The target was a DUF4352 domain-containing protein from Streptomyces.

Target sequence: MADNVARTIAGASAAFTAVSMGISFATYRRGRPRLRVKASFGVVTVVRTGDRSCHLVIRIRNHGQTPVQLSKAEVQFRDSRWKRLRGALSGRPRVYGHMWHPALSSEATKKADAFDGAQWHVALNDTDLTVLETGGPRVRVGVELSSGIVVYDRWHRTPRWLPSGGNGAVGND

Starting binder sequence: MKYKIDIELDDDEGFIVIYDDEPDVDGFNPDGRYFVELDDKELLEKYIKIAEEYKDYGLKYEVEEL

Modelled complex:
């Protein structure tokens, strides 16, 4: 009689524990931040004046249940995949590119609500364009969260077609 | 006579947007296709000139006479 009661209690406790562990794991997975970042570099050209301005547009989507606090944009450069592999095979240290933090406007949204998003527009000045011109052949853009974690877009070819200042009318010495 | 220029950029290469006079900040579309209707052939030729500068970077355009 006592053995059957003890086994039944032990069995129920084990089942309860397994269910509780399963619920805890599912809750943990549902609570994780799930951001997607997509960024594009581009040019706006005005026909009447011939003026060109360069921009970086960063689209941020929150696919998670938890709102996410955003901090700043980050841009990384690297060598091509083949160069990185060749360097590793030759015993040279891996080369990671520079990091750069484009200035966001004070009006940039710093929060991506649950199942919502944000879009950042960055006007690229001459210093920013110089960074792009001197960076590596591959580039990716990321968004740093207030926690310090950075969420990146995929690697793209560094846009070499951006005008370097668009100021051909300025006198050269 | 009216003209239409349809502009499309491969969305993996970035964006190129052409405005007549005042840029539309809300109209920045980093991945899309757009068109412009013009009634001035000289203006159309300027649009084409700019579009041709970016053709090697994946910009495509089509001109239609309406």
């Amino acid at each position: 009689m006592a053995d059957n009661v003890a086994r039944t209690i032990a069995g129920a406790s084990a089942a309860f524990t397994a269910v509780s562990m399963g619920i805890s794991f599912a809750t943990y997975r549902r609570g994780r931040p799930r951001l997607r970042v997509k960024a594009s570099f581009g040019v706006v050209t005005v026909v009447r004046t011939g003026d060109r301005s360069c921009h970086l547009v960063i689209r941020i989507r929150n696919h998670g249940q938890t709102p996410v606090q955003l901090s700043k944009a980050e841009v990384q450069f690297r060598d091509s995949r083949w160069k990185r592999l060749r360097g590793a095979l030759s015993g040279r240290p891996r080369v990671y590119g520079h990091m750069w933090h484009p200035a966001l406007s004070s009006e940039a949204t710093k929060k991506a609500d649950a199942f919502d998003g944000a879009q950042w527009h960055v006007a690229l000045n001459d210093t920013d364009l110089t960074v792009l011109e001197t960076g590596g052949p591959r580039v990716r853009v990321g968004v740093e969260l207030s926690s310090g974690i950075v969420v990146y877009d995929r690697w793209h070819r560094t846009p070499r077609w951006l005008p370097s200042g668009g100021n051909g009318a300025v006198g050269n010495d | 006579m009216k003209y239409k220029i349809d502009i499309e950029l491969d969305d993996d290469e970035g964006f190129i947007v052409i405005y007549d006079d005042e840029p539309d900040v809300d109209g920045f579309n980093p991945d899309g296709r757009y068109f412009v209707e013009l009634d001035d052939k000289e203006l159309l030729e300027k649009y084409i000139k700019i579009a041709e500068e970016y053709k090697d970077y994946g910009l495509k355009y089509e001109v239609e006479e309406l």

All structures and binding outcomes here were computational predictions, and none was measured.

## Round 1

The thing to know about F15H+E53Q is that it weakened predicted binding. On the binder's second strand, F15 had rested against target S40, F41, G42 and V57. Histidine kept the backbone hydrogen bonds and added a bond to S40, but gave up that packing. In the binder's helix, Q53 lost the salt bridge to target R52. Either loss could have mattered.

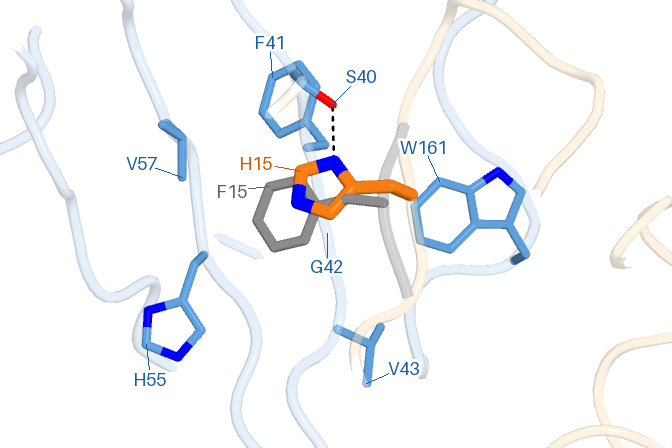
F15H beside target S40, F41, G42 and V57, with the old side chain gray, the new one orange and target residues blue. Dashes in these pictures mark polar contacts in a single prediction; the text goes by what most predictions agree on, which may be fewer bonds.

## Round 2

F15G+F28S was predicted to destabilize binding, and no reliable bound arrangement emerged. Besides the ring at binder position 15, it removed that of loop residue F28, which had covered target V44, H55 and H121. Glycine and serine probably left too little to cover this surface.

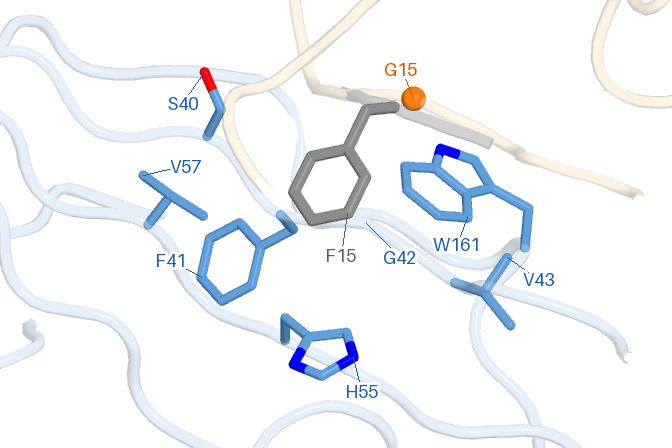
F15G with target S40, F41, G42, H55 and V57.

## Round 3

I16Y+P23W gave about as tight a predicted binder as the running best. Binder strand residue I16 had leaned on target W161, whereas tyrosine only grazed target residues 40 to 43. In the binder's loop, W23 kept proline's contact with target V44 and traded V46 for H55. The larger rings rearranged contacts without a net benefit.

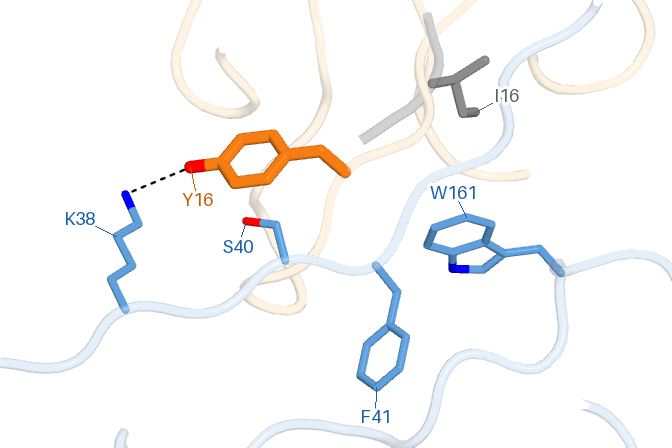
I16Y near target K38, S40, F41 and W161, with the old binder laid onto the new pose.

## Round 4

When D11P+F15Y was applied, predicted binding stayed flat. Binder loop residue D11 had only brushed target K38, so proline had little contact to lose. Y15 reproduced phenylalanine's packing and backbone bonds, suggesting that a six-membered aromatic ring suited the site with or without a hydroxyl.

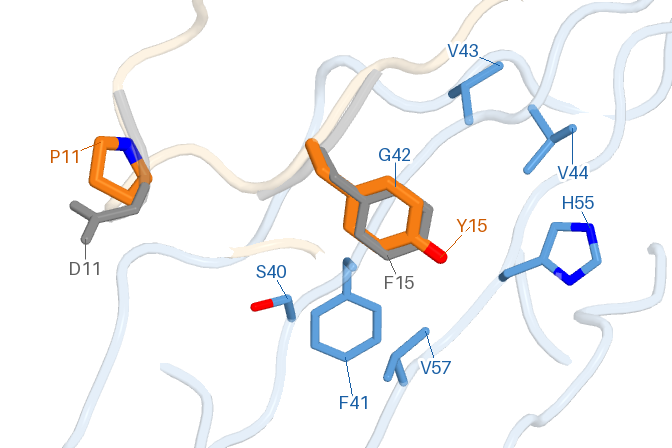
F15Y, from D11P+F15Y, with target S40, F41, G42, V43 and V57.

## Round 5

D20E+Y54I weakened the predicted interaction and left the binder's placement uncertain. Binder loop residue D20 had formed backbone hydrogen bonds with target V47 and R48 and a salt bridge with R48. Helix residue Y54 had lain lightly against target V43, T45 and R52. The longer acid may have fitted poorly, or the tyrosine may have supported the binder's fold.

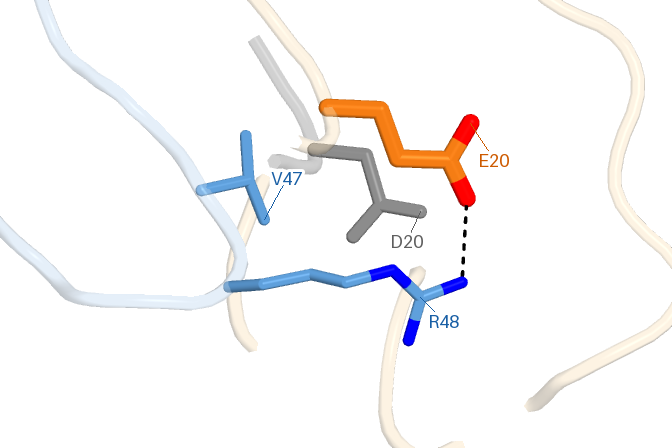
D20E beside target V47 and R48.

## Round 6

For Y19L+E53R, the computed verdict was neutral. Leucine preserved binder Y19's contact with target V44 and its backbone bonds to T45 and V47, so that strand position did not appear to need a ring. Binder R53 replaced the salt bridge to target R52 with like charges close together. New contacts from binder I16 and Y54 to target V43 may have compensated.

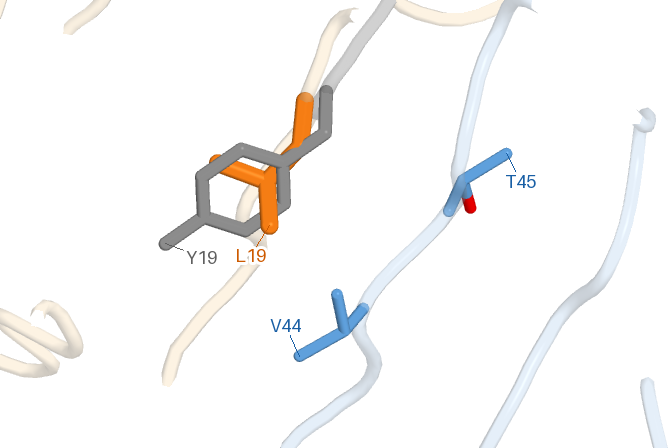
Y19L beside target V44 and T45.

## Round 7

E13F+P30T produced a tighter predicted binder and became the running best. Binder loop residue E13 had formed a salt bridge with target R157. Phenylalanine instead settled among target A39, F41, V139, H156 and P159 and made a backbone hydrogen bond to F41. In another binder loop, T30 kept proline's contact with target V57 and added a hydrogen bond to R59. Filling a largely nonpolar pocket was a plausible source of the gain, though the substitutions were not tested separately.

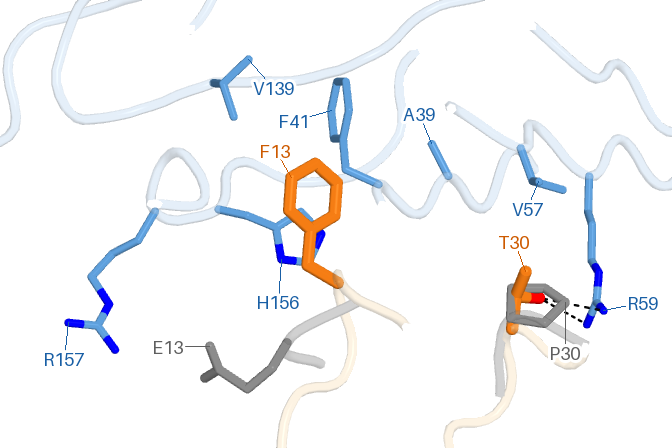
E13F+P30T with target A39, F41, V57, R59, V139, H156 and R157.

## Round 8

With F13N+F15Y, predicted binding went down. Binder N13, small and polar, lost the pocket contacts and the backbone bond to target F41, only skimming R157 and P159. Y15 again kept phenylalanine's contacts, as in round 4, which pointed to position 13 as the likelier cause.

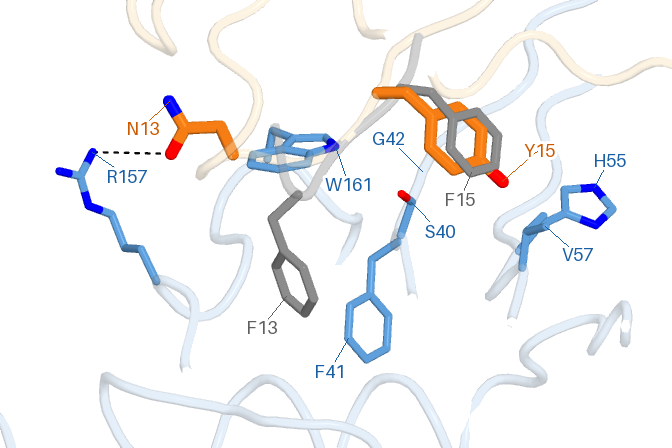
F15Y+F13N with target S40, F41, G42, V57 and R157.

## Round 9

Y47L+Y54D greatly weakened the predicted interaction, and no dependable complex was modelled. Both tyrosines belonged to the binder's helix, where Y47 had touched target V47 and Y54 had sat at the edge of target V43, T45, R52 and W161. Aspartate may have been poorly suited to those mostly uncharged neighbours or to the helix itself.

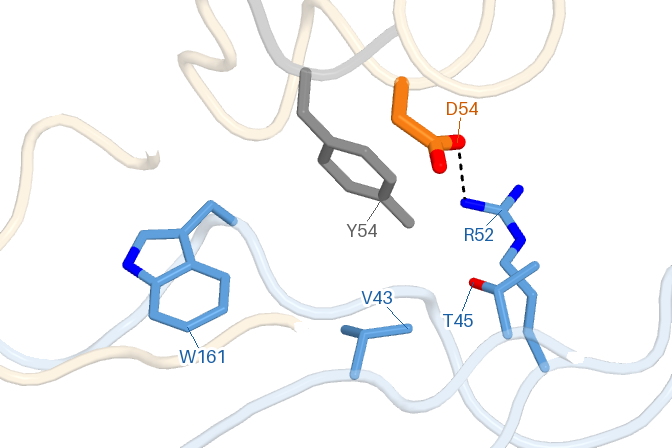
Y54D near target V43, T45, R52 and W161.

## Round 10

I16L+D26S came out as destabilizing for predicted binding. Binder L16 contacted target V43 instead of W161, and binder I50 lost its contact with target V47. Loop residue S26 gave up aspartate's faint contact with target Q119. Leucine's different branching may have shifted the packing, but the contacts did not settle the cause.

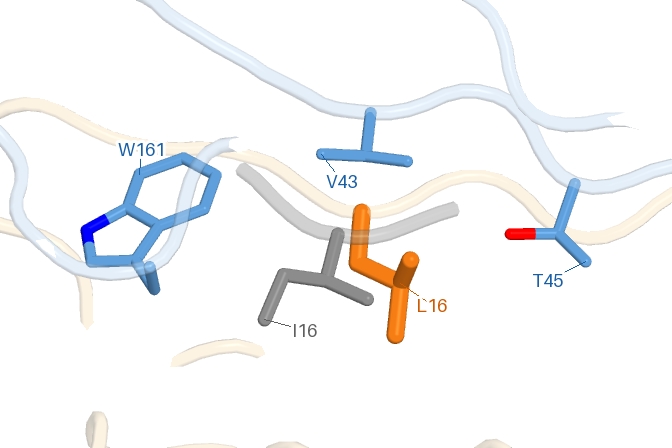
I16L with target V43, T45 and W161.

## Round 11

Y47K+E53Q was predicted to bind about as tightly as the running best. Binder K47 scarcely reached target V47, and Q53 lost the salt bridge to target R52. The salt bridge to target R48 passed from binder D20 to D21. Neither original helix side chain seemed essential, which cast more suspicion on F15H in round 1 and Y54D in round 9.

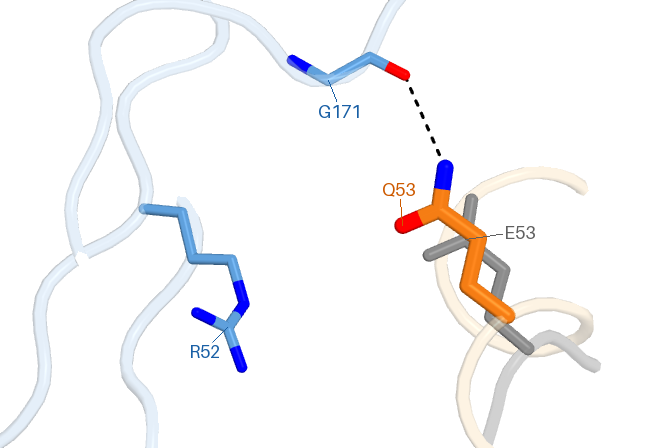
E53Q near target R52 and G171.

## Round 12

When L9F was applied alone, predicted binding went up, and the variant became the running best. Binder loop residue L9 had made no lasting target contact, but phenylalanine reached target W161. Binder D11 also gained contact with W161, and Y57 with target R160. The broad aromatic ring probably covered the tryptophan in a way leucine could not.

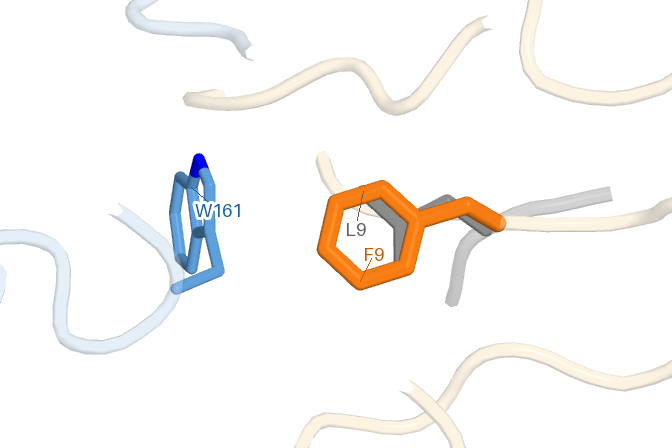
L9F beside target W161.

## Round 13

V17Q+Y57E strengthened the predicted interaction and was carried forward as the running best. Binder strand residue Q17 kept valine's backbone bonds to target V43 and T45. In the helix, E57 stayed against target W161 but lost tyrosine's contact with R160. Elsewhere, binder V25 gained contact with target H121, while binder D11, P23 and Y54 lost interactions with target W161, V46 and R52, respectively. These shifts did not clearly explain the gain.

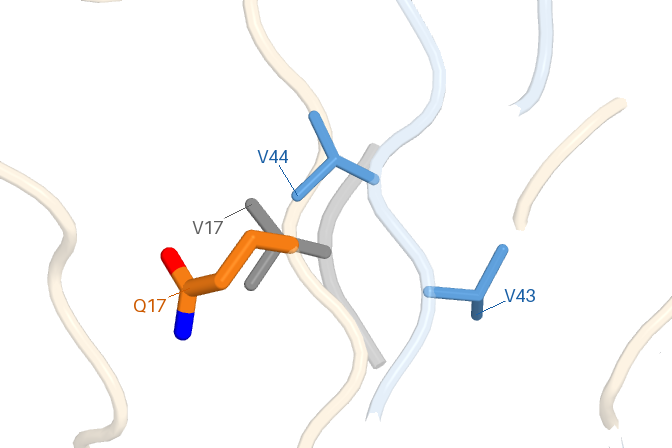
V17Q beside target V43 and V44.

## Round 14

F15L+L43Y was predicted to be strongly destabilizing for binding. Binder L15 retained the backbone bonds but lost the ring's packing against target S40, F41, G42, H55 and V57. Binder I16 and Y54 also came away from target V43. Helix residue Y43 still touched target V47, as leucine had, so the missing ring at position 15 was the likelier cause.

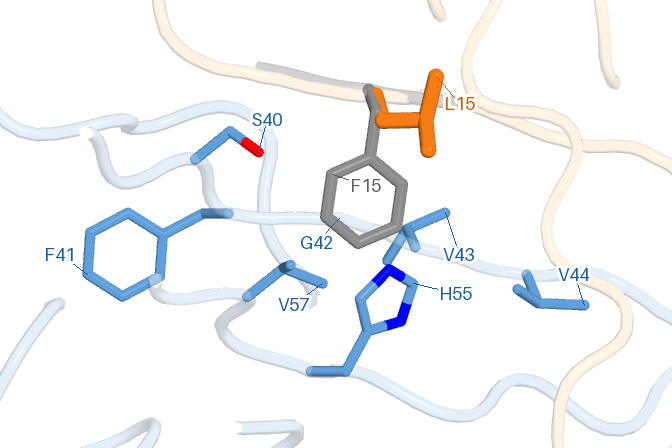
F15L with target S40, F41, G42, H55 and V57.

## Round 15

E57Q yielded as tight a predicted binder as the running best. Glutamine lay against target W161 just as glutamate had, suggesting that the negative charge at this binder helix position contributed little.

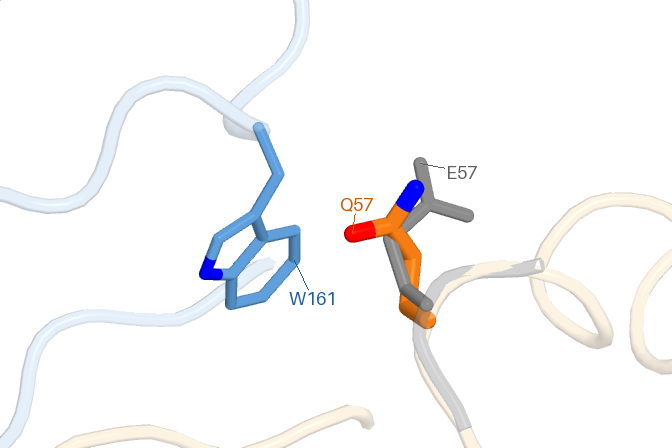
E57Q beside target W161.

## Round 16

With F13Y, predicted binding fell. Binder Y13 kept the backbone bond to target F41 and most of the pocket contacts, but lost P159. The added hydroxyl probably made the ring too long or too polar for this site.

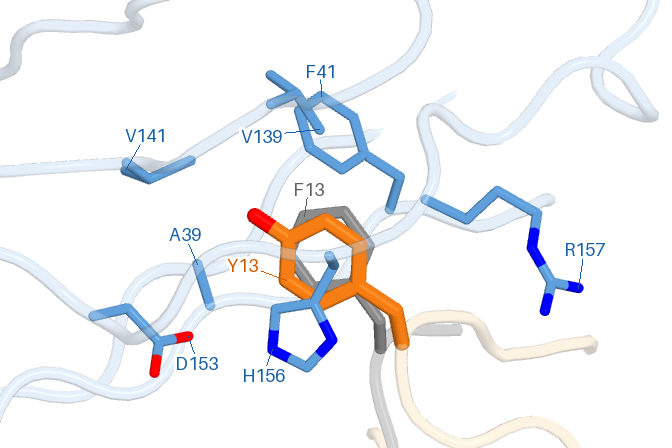
F13Y among target A39, F41, V139 and H156.

## The final design

The best design overall was the one from round 13, carrying L9F+E13F+V17Q+P30T+Y57E. It was predicted to bind far better than the start, with a confidently modelled interface.

Final binder sequence: MKYKIDIEFDDDFGFIQIYDDEPDVDGFNTDGRYFVELDDKELLEKYIKIAEEYKDEGLKYEVEEL

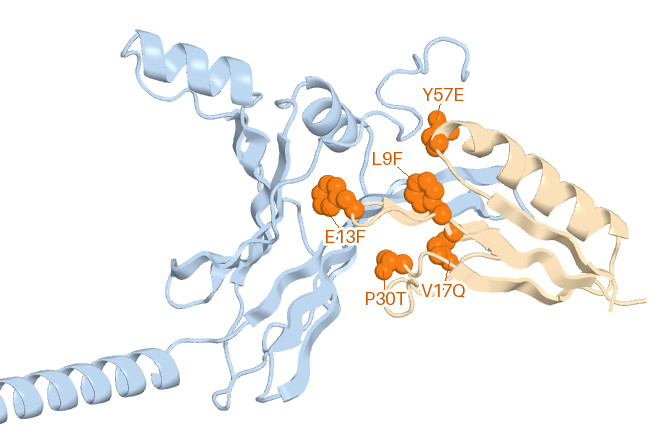
The whole final complex, with the target pale blue, the binder pale orange and side chains that differ from the start as orange spheres.

## What the target wants

The predictions favored a binder that paired with the target's strand through backbone hydrogen bonds, from binder positions 13, 15, 17 and 19 to target F41, V43, T45 and V47. Side chains could vary at 17, which took valine or glutamine, and at 19, which took tyrosine or leucine.

Aromatic rings appeared to anchor that pairing. Binder position 13 did best with phenylalanine in the pocket by target F41 and V139, and even tyrosine lowered predicted binding. Position 15 accepted phenylalanine or tyrosine over target G42 and V57, whereas every variant with histidine, glycine or leucine there fared worse. Phenylalanine at position 9 improved predicted binding, apparently by covering target W161.

On weaker evidence from paired substitutions, the predictions favored keeping binder I16, D20, F28 and Y54, along with T30 for its hydrogen bond to target R59. Acidic binder residues complemented target R48, R52 and R154, but the R52 salt bridge seemed dispensable, as did the charge at binder position 57. The main thing to avoid was trading a well-seated ring for a smaller or more polar side chain.